The target is the SUKH-3 immunity protein from Streptomyces.

Target sequence: MRFPSTRQEAEAWFRRYGWSPERDIGAEADVLVQKAREQAAEYGVSYVVSEFARDFIRSFGGLRILFDDSPENHFVAKPGFAYKGGAEGIEEFSGELGESLFPLGFDTYDGAVMLVDGRGRFFLMHHTGNYYLGDDALQAVTNFMTADMQDAEDFYV

Starting minibinder sequence: MKRELIRKFIAGLSPEDREELRAIARNVVENNSAIRPKSPSLKDFYLPIRNKKHAEIILEELA

The predicted pose of the binder on its target:
């Protein structure tokens, strides 16, 4: 699969899967966020939901965006985490950053989790390390897709 | 993924897996494109392998 190399190419790709710059799912974003908070509460975790997290979910929430030519690899823009250890990992990463983190979605191949902090910085949590994706939502999803990312250690307190 | 971790990862691969890794990394650098790994040893590292900076380091270490 050829990666998008410009913002325009990335936008064209995301539009194929139902995204647009004007997209706002309104109250459906609140439903998705609430489900994620309920899931986290089952593990004794309370997520801080920033304006950045809500904005992202309004824009991308509910979408499944193909990330390579494998039908098994999508980005799923669904806040929450699929396995028990995910909440613990997010708490640990949050501690290293000194910032709250909210899960925005994951890829279906590796289960890598995209996150946003309280300052609007986007990160990726993966079993090979934590990574920084940028501070712009569209660019961050593109960077996740293309793995154009840097080690998150540069951001630790 | 730091160079030291990349070096350790490569050291644990079979010759066949190193050939597959080289092909994937070359495709990232030359074609800006992903090839899904077939080897189980590579599947767990597919995300960082797709990174162009990591792919360049991988090619250097495999040379």
């Amino acid at each position: 699969m050829r990666f998008p190399s410009t913002r325009q190419e990335a936008e064209a790709w995301f539009r194929r899967y139902g995204w647009s710059p004007e997209r706002d799912i309104g109250a459906e974003a609140d439903v998705l966020v609430q489900k994620a908070r309920e899931q986290a509460a089952e593990y004794g975790v309370s997520y801080v939901v920033s304006e950045f997290a809500r904005d992202f979910i309004r824009s991308f929430g509910g979408l499944r965006i193909l990330f390579d030519d494998s039908p098994e690899n999508h980005f799923v823009a669904k806040p929450g985490f699929a396995y028990k250890g995910g909440a613990e990992g997010i708490e640990e990463f949050s501690g290293e950053l000194g910032e709250s983190l909210f899960p925005l979605g994951f890829d279906t191949y590796d289960g890598a989790v995209m996150l946003v902090d309280g300052r609007g910085r986007f990160f990726l949590m993966h079993h090979t390390g934590n990574y920084y994706l940028g501070d712009d939502a569209l660019q961050a999803v593109t960077n996740f897709m293309t793995a154009d990312m840097q080690d998150a250690e540069d951001f630790y307190v | 993924m730091k160079r030291e971790l990349i070096r350790k990862f490569i050291a644990g691969l079979s010759p066949e897996d190193r050939e597959e890794l080289r092909a994937i990394a070359r495709n990232v650098v030359e074609n800006n494109s992903a090839i899904r790994p077939k080897s189980p040893s590579l599947k767990d590292f597919y995300l960082p392998i797709r990174n162009k900076k990591h792919a360049e380091i991988i090619l250097e270490e495999l040379a």

All structures and binding effects here are computed, and confirming them would take experiments.

## Step 1: Position 46

The binder's tyrosine 46, which rests against the target's Tyr109, is mutated to tryptophan. Computed binding goes down, so the starting design remains the reference, the best design so far. The variant cannot be placed reliably on the target, perhaps because the larger ring does not fit.

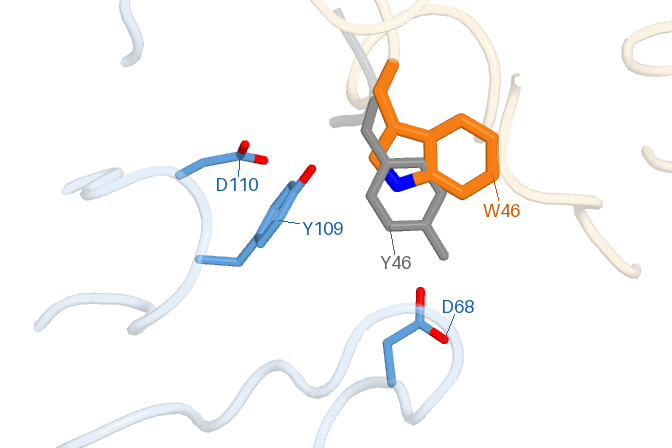
Tyrosine 46 to tryptophan near the target's Asp68, Tyr109 and Asp110, with the old side chain gray, the new one orange and target residues blue. Dashes in these pictures mark polar contacts in a single prediction; a bond that most other predictions lack is treated as absent in the text.

## Step 2: Position 44

Aspartate 44, in the binder's third helix, touches the target's His127 and hydrogen bonds to it through the backbone. Mutating it to lysine is predicted to improve binding, and the variant becomes the reference. Lys44 keeps only the backbone bond, so the gain may come from replacing a negative charge with a positive one near an acidic target surface.

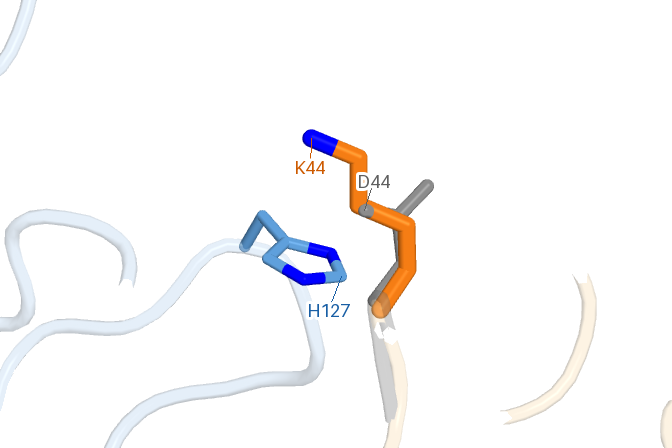
Aspartate 44 to lysine, with the target's His127.

## Step 3: Position 57

Isoleucine 57, in the binder's fourth helix and without lasting target contact, goes to lysine. The mutation is computed to be unfavorable and is dropped. Lys57 forms a salt bridge with the target's Asp151, while packing elsewhere is both gained and lost. These contacts do not clearly explain the decline.

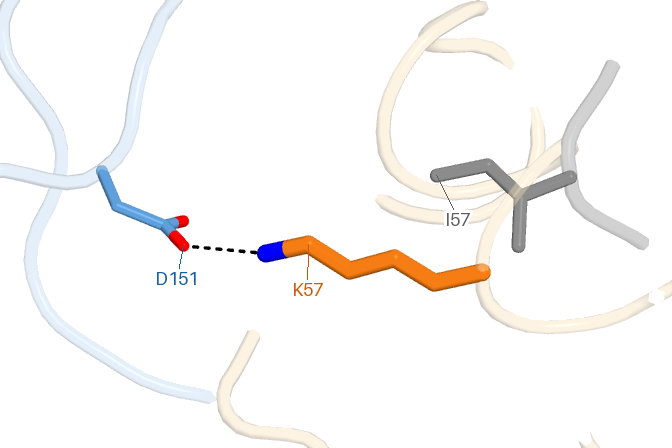
Isoleucine 57 to lysine, with the target's Asp151.

## Step 4: Position 36

Arginine 36, a binder loop residue lying against the target's Ser70 and Tyr109, is changed to alanine. Computed binding goes up, giving a new reference. Ala36 only grazes the target's Ser70 and Pro71, but the binder's Leu47 now packs against the target's Asp110, which also gains a salt bridge from the binder's Arg50. Removing the long side chain may let the third helix settle better.

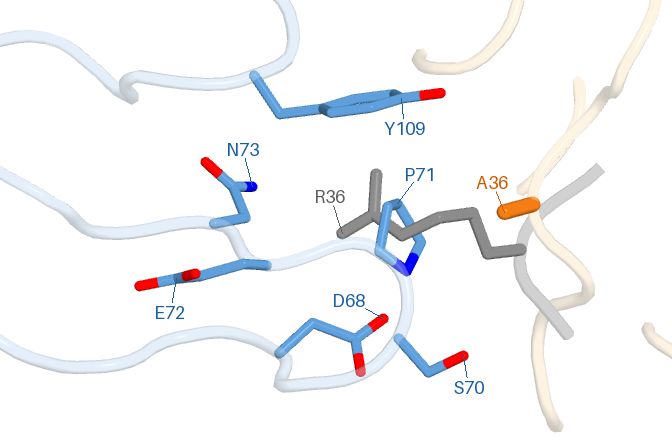
Arginine 36 to alanine, with target residues including Ser70, Pro71 and Tyr109.

## Step 5: Position 47

Next comes leucine 47 to histidine, in the binder's third helix. The leucine touches the target's Asp110, Leu124, His126 and Met149, with a backbone hydrogen bond to Asp110. This mutation is computed to be favorable and is carried forward.

His47 keeps the backbone bond and nestles among the target's Phe67, Asp107, Ala112, Leu124 and Phe144. Its side chain also hydrogen bonds to Asp110 and the backbone of Phe144. The pocket mixes greasy and polar groups, which probably suits a ring that can both pack and hydrogen bond.

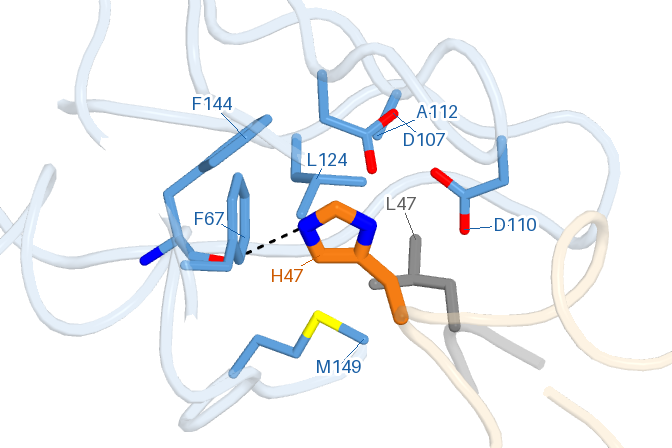
Leucine 47 to histidine, with target residues including Phe67, Asp110, Leu124 and Phe144.

## Step 6: Position 51

The binder's asparagine 51, a loop residue that hydrogen bonds to the target backbone at Ala147 and Met149, goes to aspartate. Computed binding goes down sharply, and the reference stands. No dependable bound arrangement emerges. A likely reason is that asparagine can donate hydrogen bonds to backbone carbonyls, whereas charged aspartate cannot.

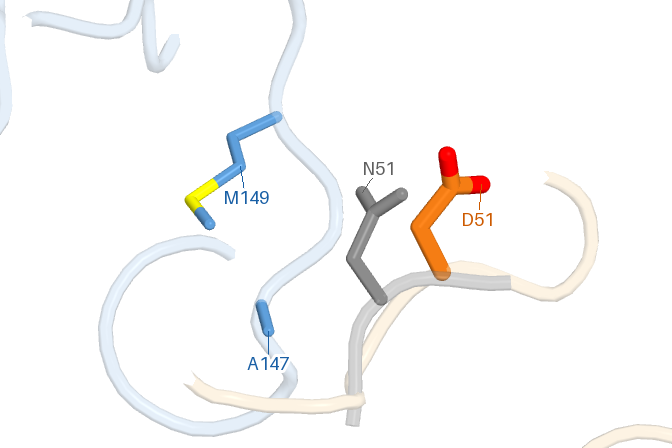
Asparagine 51 to aspartate, overlaid on the earlier design's pose, with the target's Ala147 and Met149.

## Step 7: Position 2

Near the binder's N-terminus, lysine 2 forms salt bridges with the target's Asp151 and Glu153. Changing it to asparagine is predicted to impair binding, so lysine stays. Asn2 has no persistent target contact, and the bridge between the binder's Lys43 and the target's Glu72 also disappears. The short, neutral amide presumably lacks the reach and charge for this acidic patch.

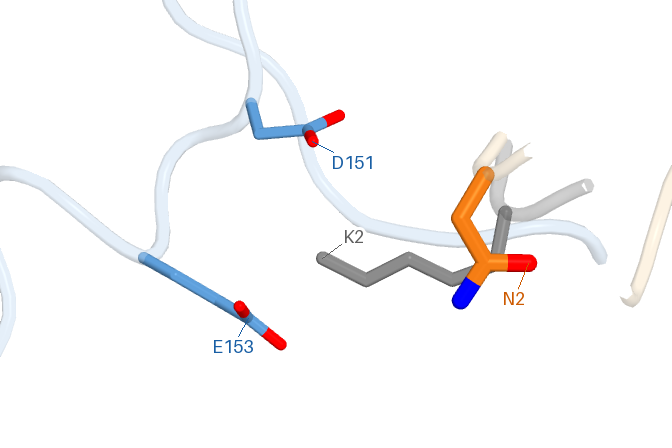
Lysine 2 to asparagine, with the target's Asp151 and Glu153.

## Step 8: Position 47

The binder's histidine 47, seated in its pocket and bonded to the target's Asp110 and Phe144, is mutated to proline. This is computed to be strongly unfavorable and is discarded. The variant has no reliable placement. Proline lacks both histidine's polar ring and a backbone NH, so it probably loses the hydrogen bonds and may distort the helix.

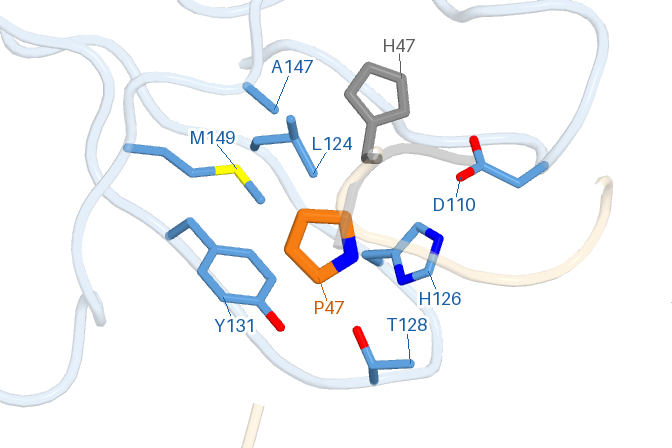
Histidine 47 to proline, overlaid on the earlier design's pose, with target residues including Asp110, Leu124 and His126.

## Step 9: Position 32

Asparagine 32, in a binder loop, leans on the target's Phe3 and shares a backbone-to-backbone hydrogen bond with it. With the mutation to isoleucine, computed binding goes down steeply, leaving the reference unchanged. How this variant docks is uncertain. Asparagine tolerates backbone shapes that beta-branched isoleucine resists, so loop geometry is a possible cause.

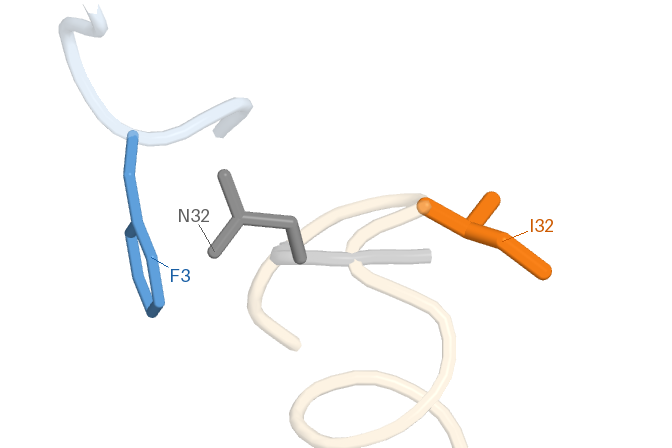
Asparagine 32 to isoleucine, overlaid on the earlier design's pose, with the target's Phe3.

## Step 10: Position 47

This step takes the binder's histidine 47 to isoleucine, replacing the ring that bonds to the target's Asp110 and Phe144. The mutation is predicted to impair binding severely, and histidine is retained. Ile47 only brushes the pocket, and the binder's neighboring Tyr46 loses its packing against the target's Phe67 and Asn73 and its backbone bond to Asp110. As with leucine, hydrophobic bulk seems a poor substitute for histidine's shape and hydrogen bonds.

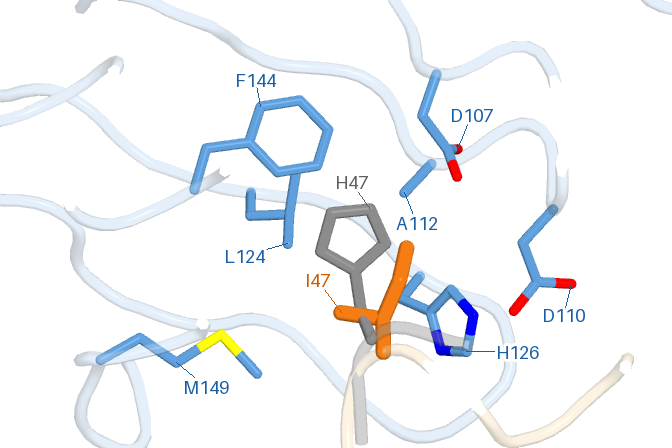
Histidine 47 to isoleucine, with target residues including Asp107, Asp110, Leu124 and Phe144.

## Step 11: Positions 43 and 45

Two mutations enter the binder's third helix together: lysine 43 to isoleucine and phenylalanine 45 to tyrosine. The lysine forms a salt bridge with the target's Glu72 and touches its Tyr109, while the phenylalanine lies against the target's His127 and Thr128. The pair is computed to be favorable, and both join the reference.

Ile43 and Tyr45 keep the same packing partners, and the salt bridge is gone. Isoleucine may suit the Tyr109 ring better, but the contacts show no clear cause, and neither mutation can be credited alone.

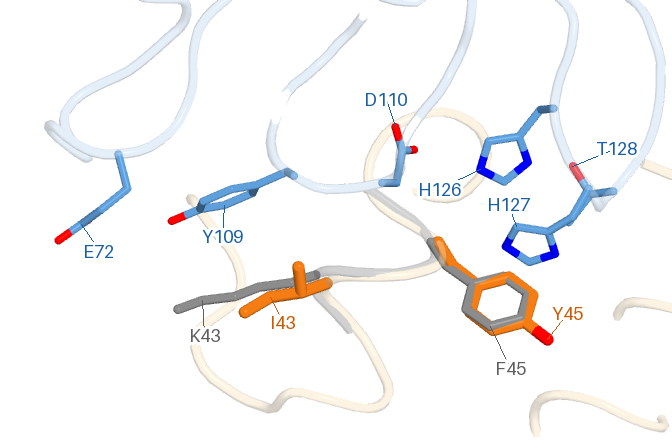
Lysine 43 to isoleucine and phenylalanine 45 to tyrosine, with target residues including Glu72, Tyr109, His127 and Thr128.

## Step 12: Position 1

The binder's methionine 1 touches the target's Thr128, and its backbone hydrogen bonds to the target's Tyr131. When it is mutated to alanine, computed binding goes down, so methionine stays. Ala1 makes no lasting contact, and the binder's Lys2 and Leu5 let go of the target's Glu153 and Thr128, respectively. Methionine may help anchor the whole N-terminal segment.

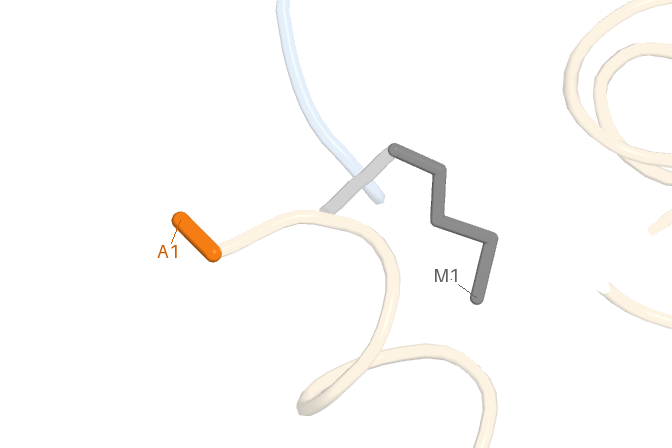
Methionine 1 to alanine, with the old binder overlaid on the new pose and no target residue near enough to draw.

## Step 13: Position 2

The binder's lysine 2, paired with the target's Asp151 and Glu153, now goes to methionine. The change is computed to be highly unfavorable and is not kept. Both salt bridges vanish, along with target contacts made by the binder's Met1 and Leu5. Methionine approaches lysine in length, so this result and the one for asparagine point to charge as the important feature.

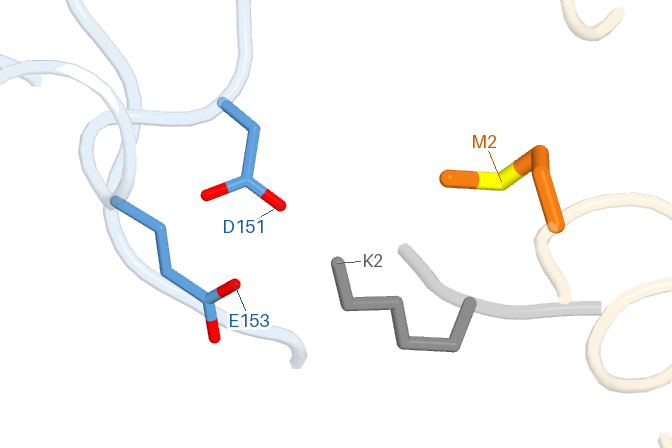
Lysine 2 to methionine, with the target's Asp151 and Glu153.

## Step 14: Position 51

Asparagine 51 to aspartate is repeated on the current reference, where the binder's amide still bonds to the target backbone at Ala147 and Met149. Once more it is predicted to impair binding greatly and is dropped. The complex again cannot be modelled with confidence, consistent with a need for a hydrogen bond donor here.

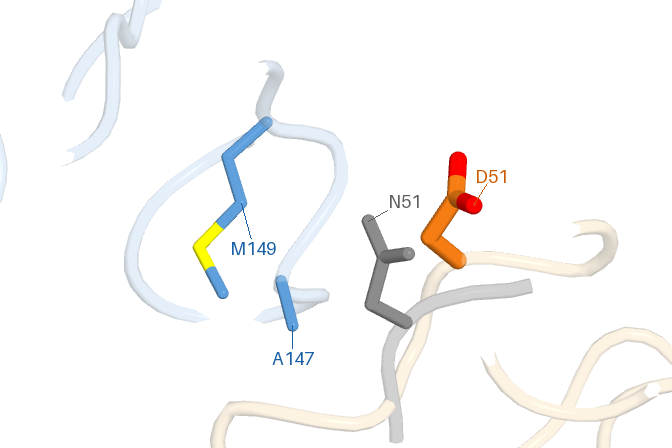
Asparagine 51 to aspartate, superimposed on the earlier design's pose, with the target's Ala147 and Met149.

## Step 15: Position 44

The binder's lysine 44, whose backbone now hydrogen bonds to the target's His126 and His127, is changed to asparagine. Computed binding goes down, and lysine remains. Asn44 preserves those bonds, which suggests that the cost lies in losing the positive charge.

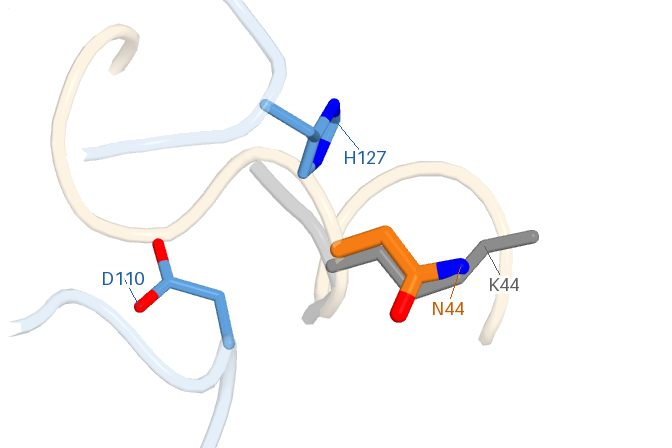
Lysine 44 to asparagine, with the target's Asp110 and His127.

## Step 16: Position 44

Lysine 44 to aspartate restores the binder's original residue where its backbone meets the target's His126 and His127. The reversal is computed to be very unfavorable, so the reference holds. The backbone bonds again survive. The predicted order of lysine, then asparagine, then aspartate fits a longer-range electrostatic effect, possibly involving the target's Asp110.

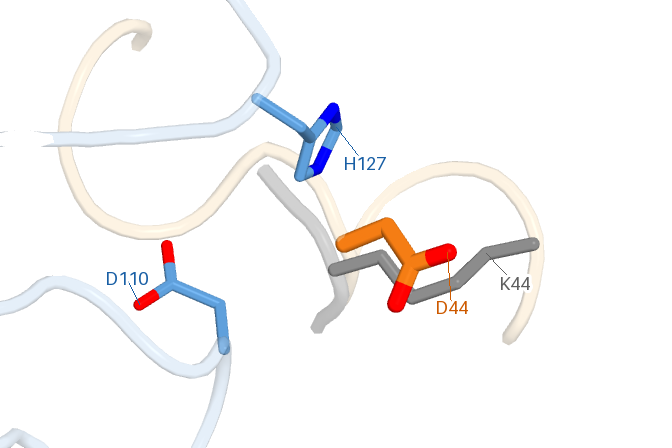
Lysine 44 to aspartate, with the target's Asp110 and His127.

## Step 17: Position 46

The binder's tyrosine 46 is mutated to phenylalanine. The tyrosine sits against the target's Phe67, Asn73, Tyr109 and Asp110, hydrogen bonding to the target's Asp68 through its side chain and to Asp110 through its backbone. The mutation is predicted to improve binding and is kept.

Phe46 gives up Asp68 and Asn73 but holds the other contacts. Elsewhere, the binder's Ser33 bonds to the target's Arg2, and the binder's Ala36 reaches Tyr109. The hydroxyl may have cost more to strip of water than its bond repaid, or its removal may help the nearby loop settle.

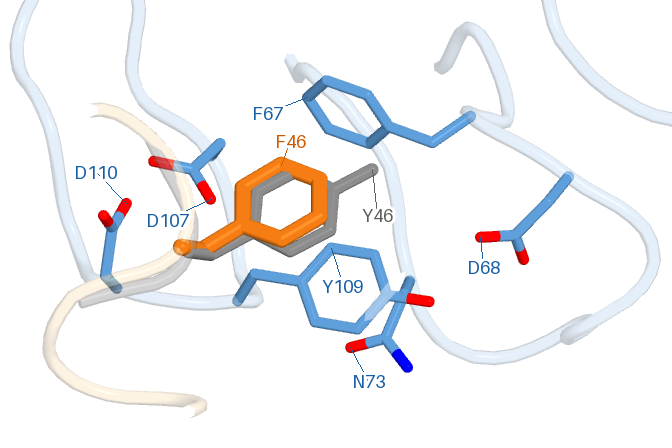
Tyrosine 46 to phenylalanine, with target residues including Phe67, Asp68, Tyr109 and Asp110.

## What the predictions favor

The best design overall is the one from step 17: MKRELIRKFIAGLSPEDREELRAIARNVVENNSAIAPKSPSLIKYFHPIRNKKHAEIILEELA

It carries Ala36, Ile43, Lys44, Tyr45, Phe46 and His47 in place of the starting residues. Its predicted binding is far better than at the start, and its interface is modelled with confidence.

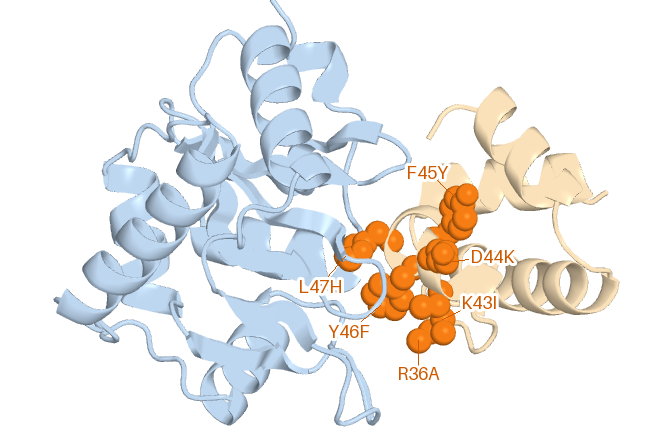
The final complex, with the target pale blue, the binder pale orange and side chains that differ from the start as orange spheres.

The predictions favor an interface built around the binder's third helix. Position 47 does best with histidine, which both packs and hydrogen bonds in the pocket by the target's Asp110 and Phe144. Beside it, they favor a plain phenyl ring at 46 and a positive charge at 44, with isoleucine at 43 and tyrosine at 45 supported only as a pair. Outside that helix, they favor methionine at 1, lysine at 2 facing the target's acidic patch, a small side chain at 36, and an amide at 51 to bond with the target backbone.

On the same evidence, a binder should avoid aspartate at 44 or 51, proline or isoleucine at 47, tryptophan at 46, isoleucine at 32, and neutral residues at 2. Lysine at 57 is also disfavored, even though it adds a salt bridge.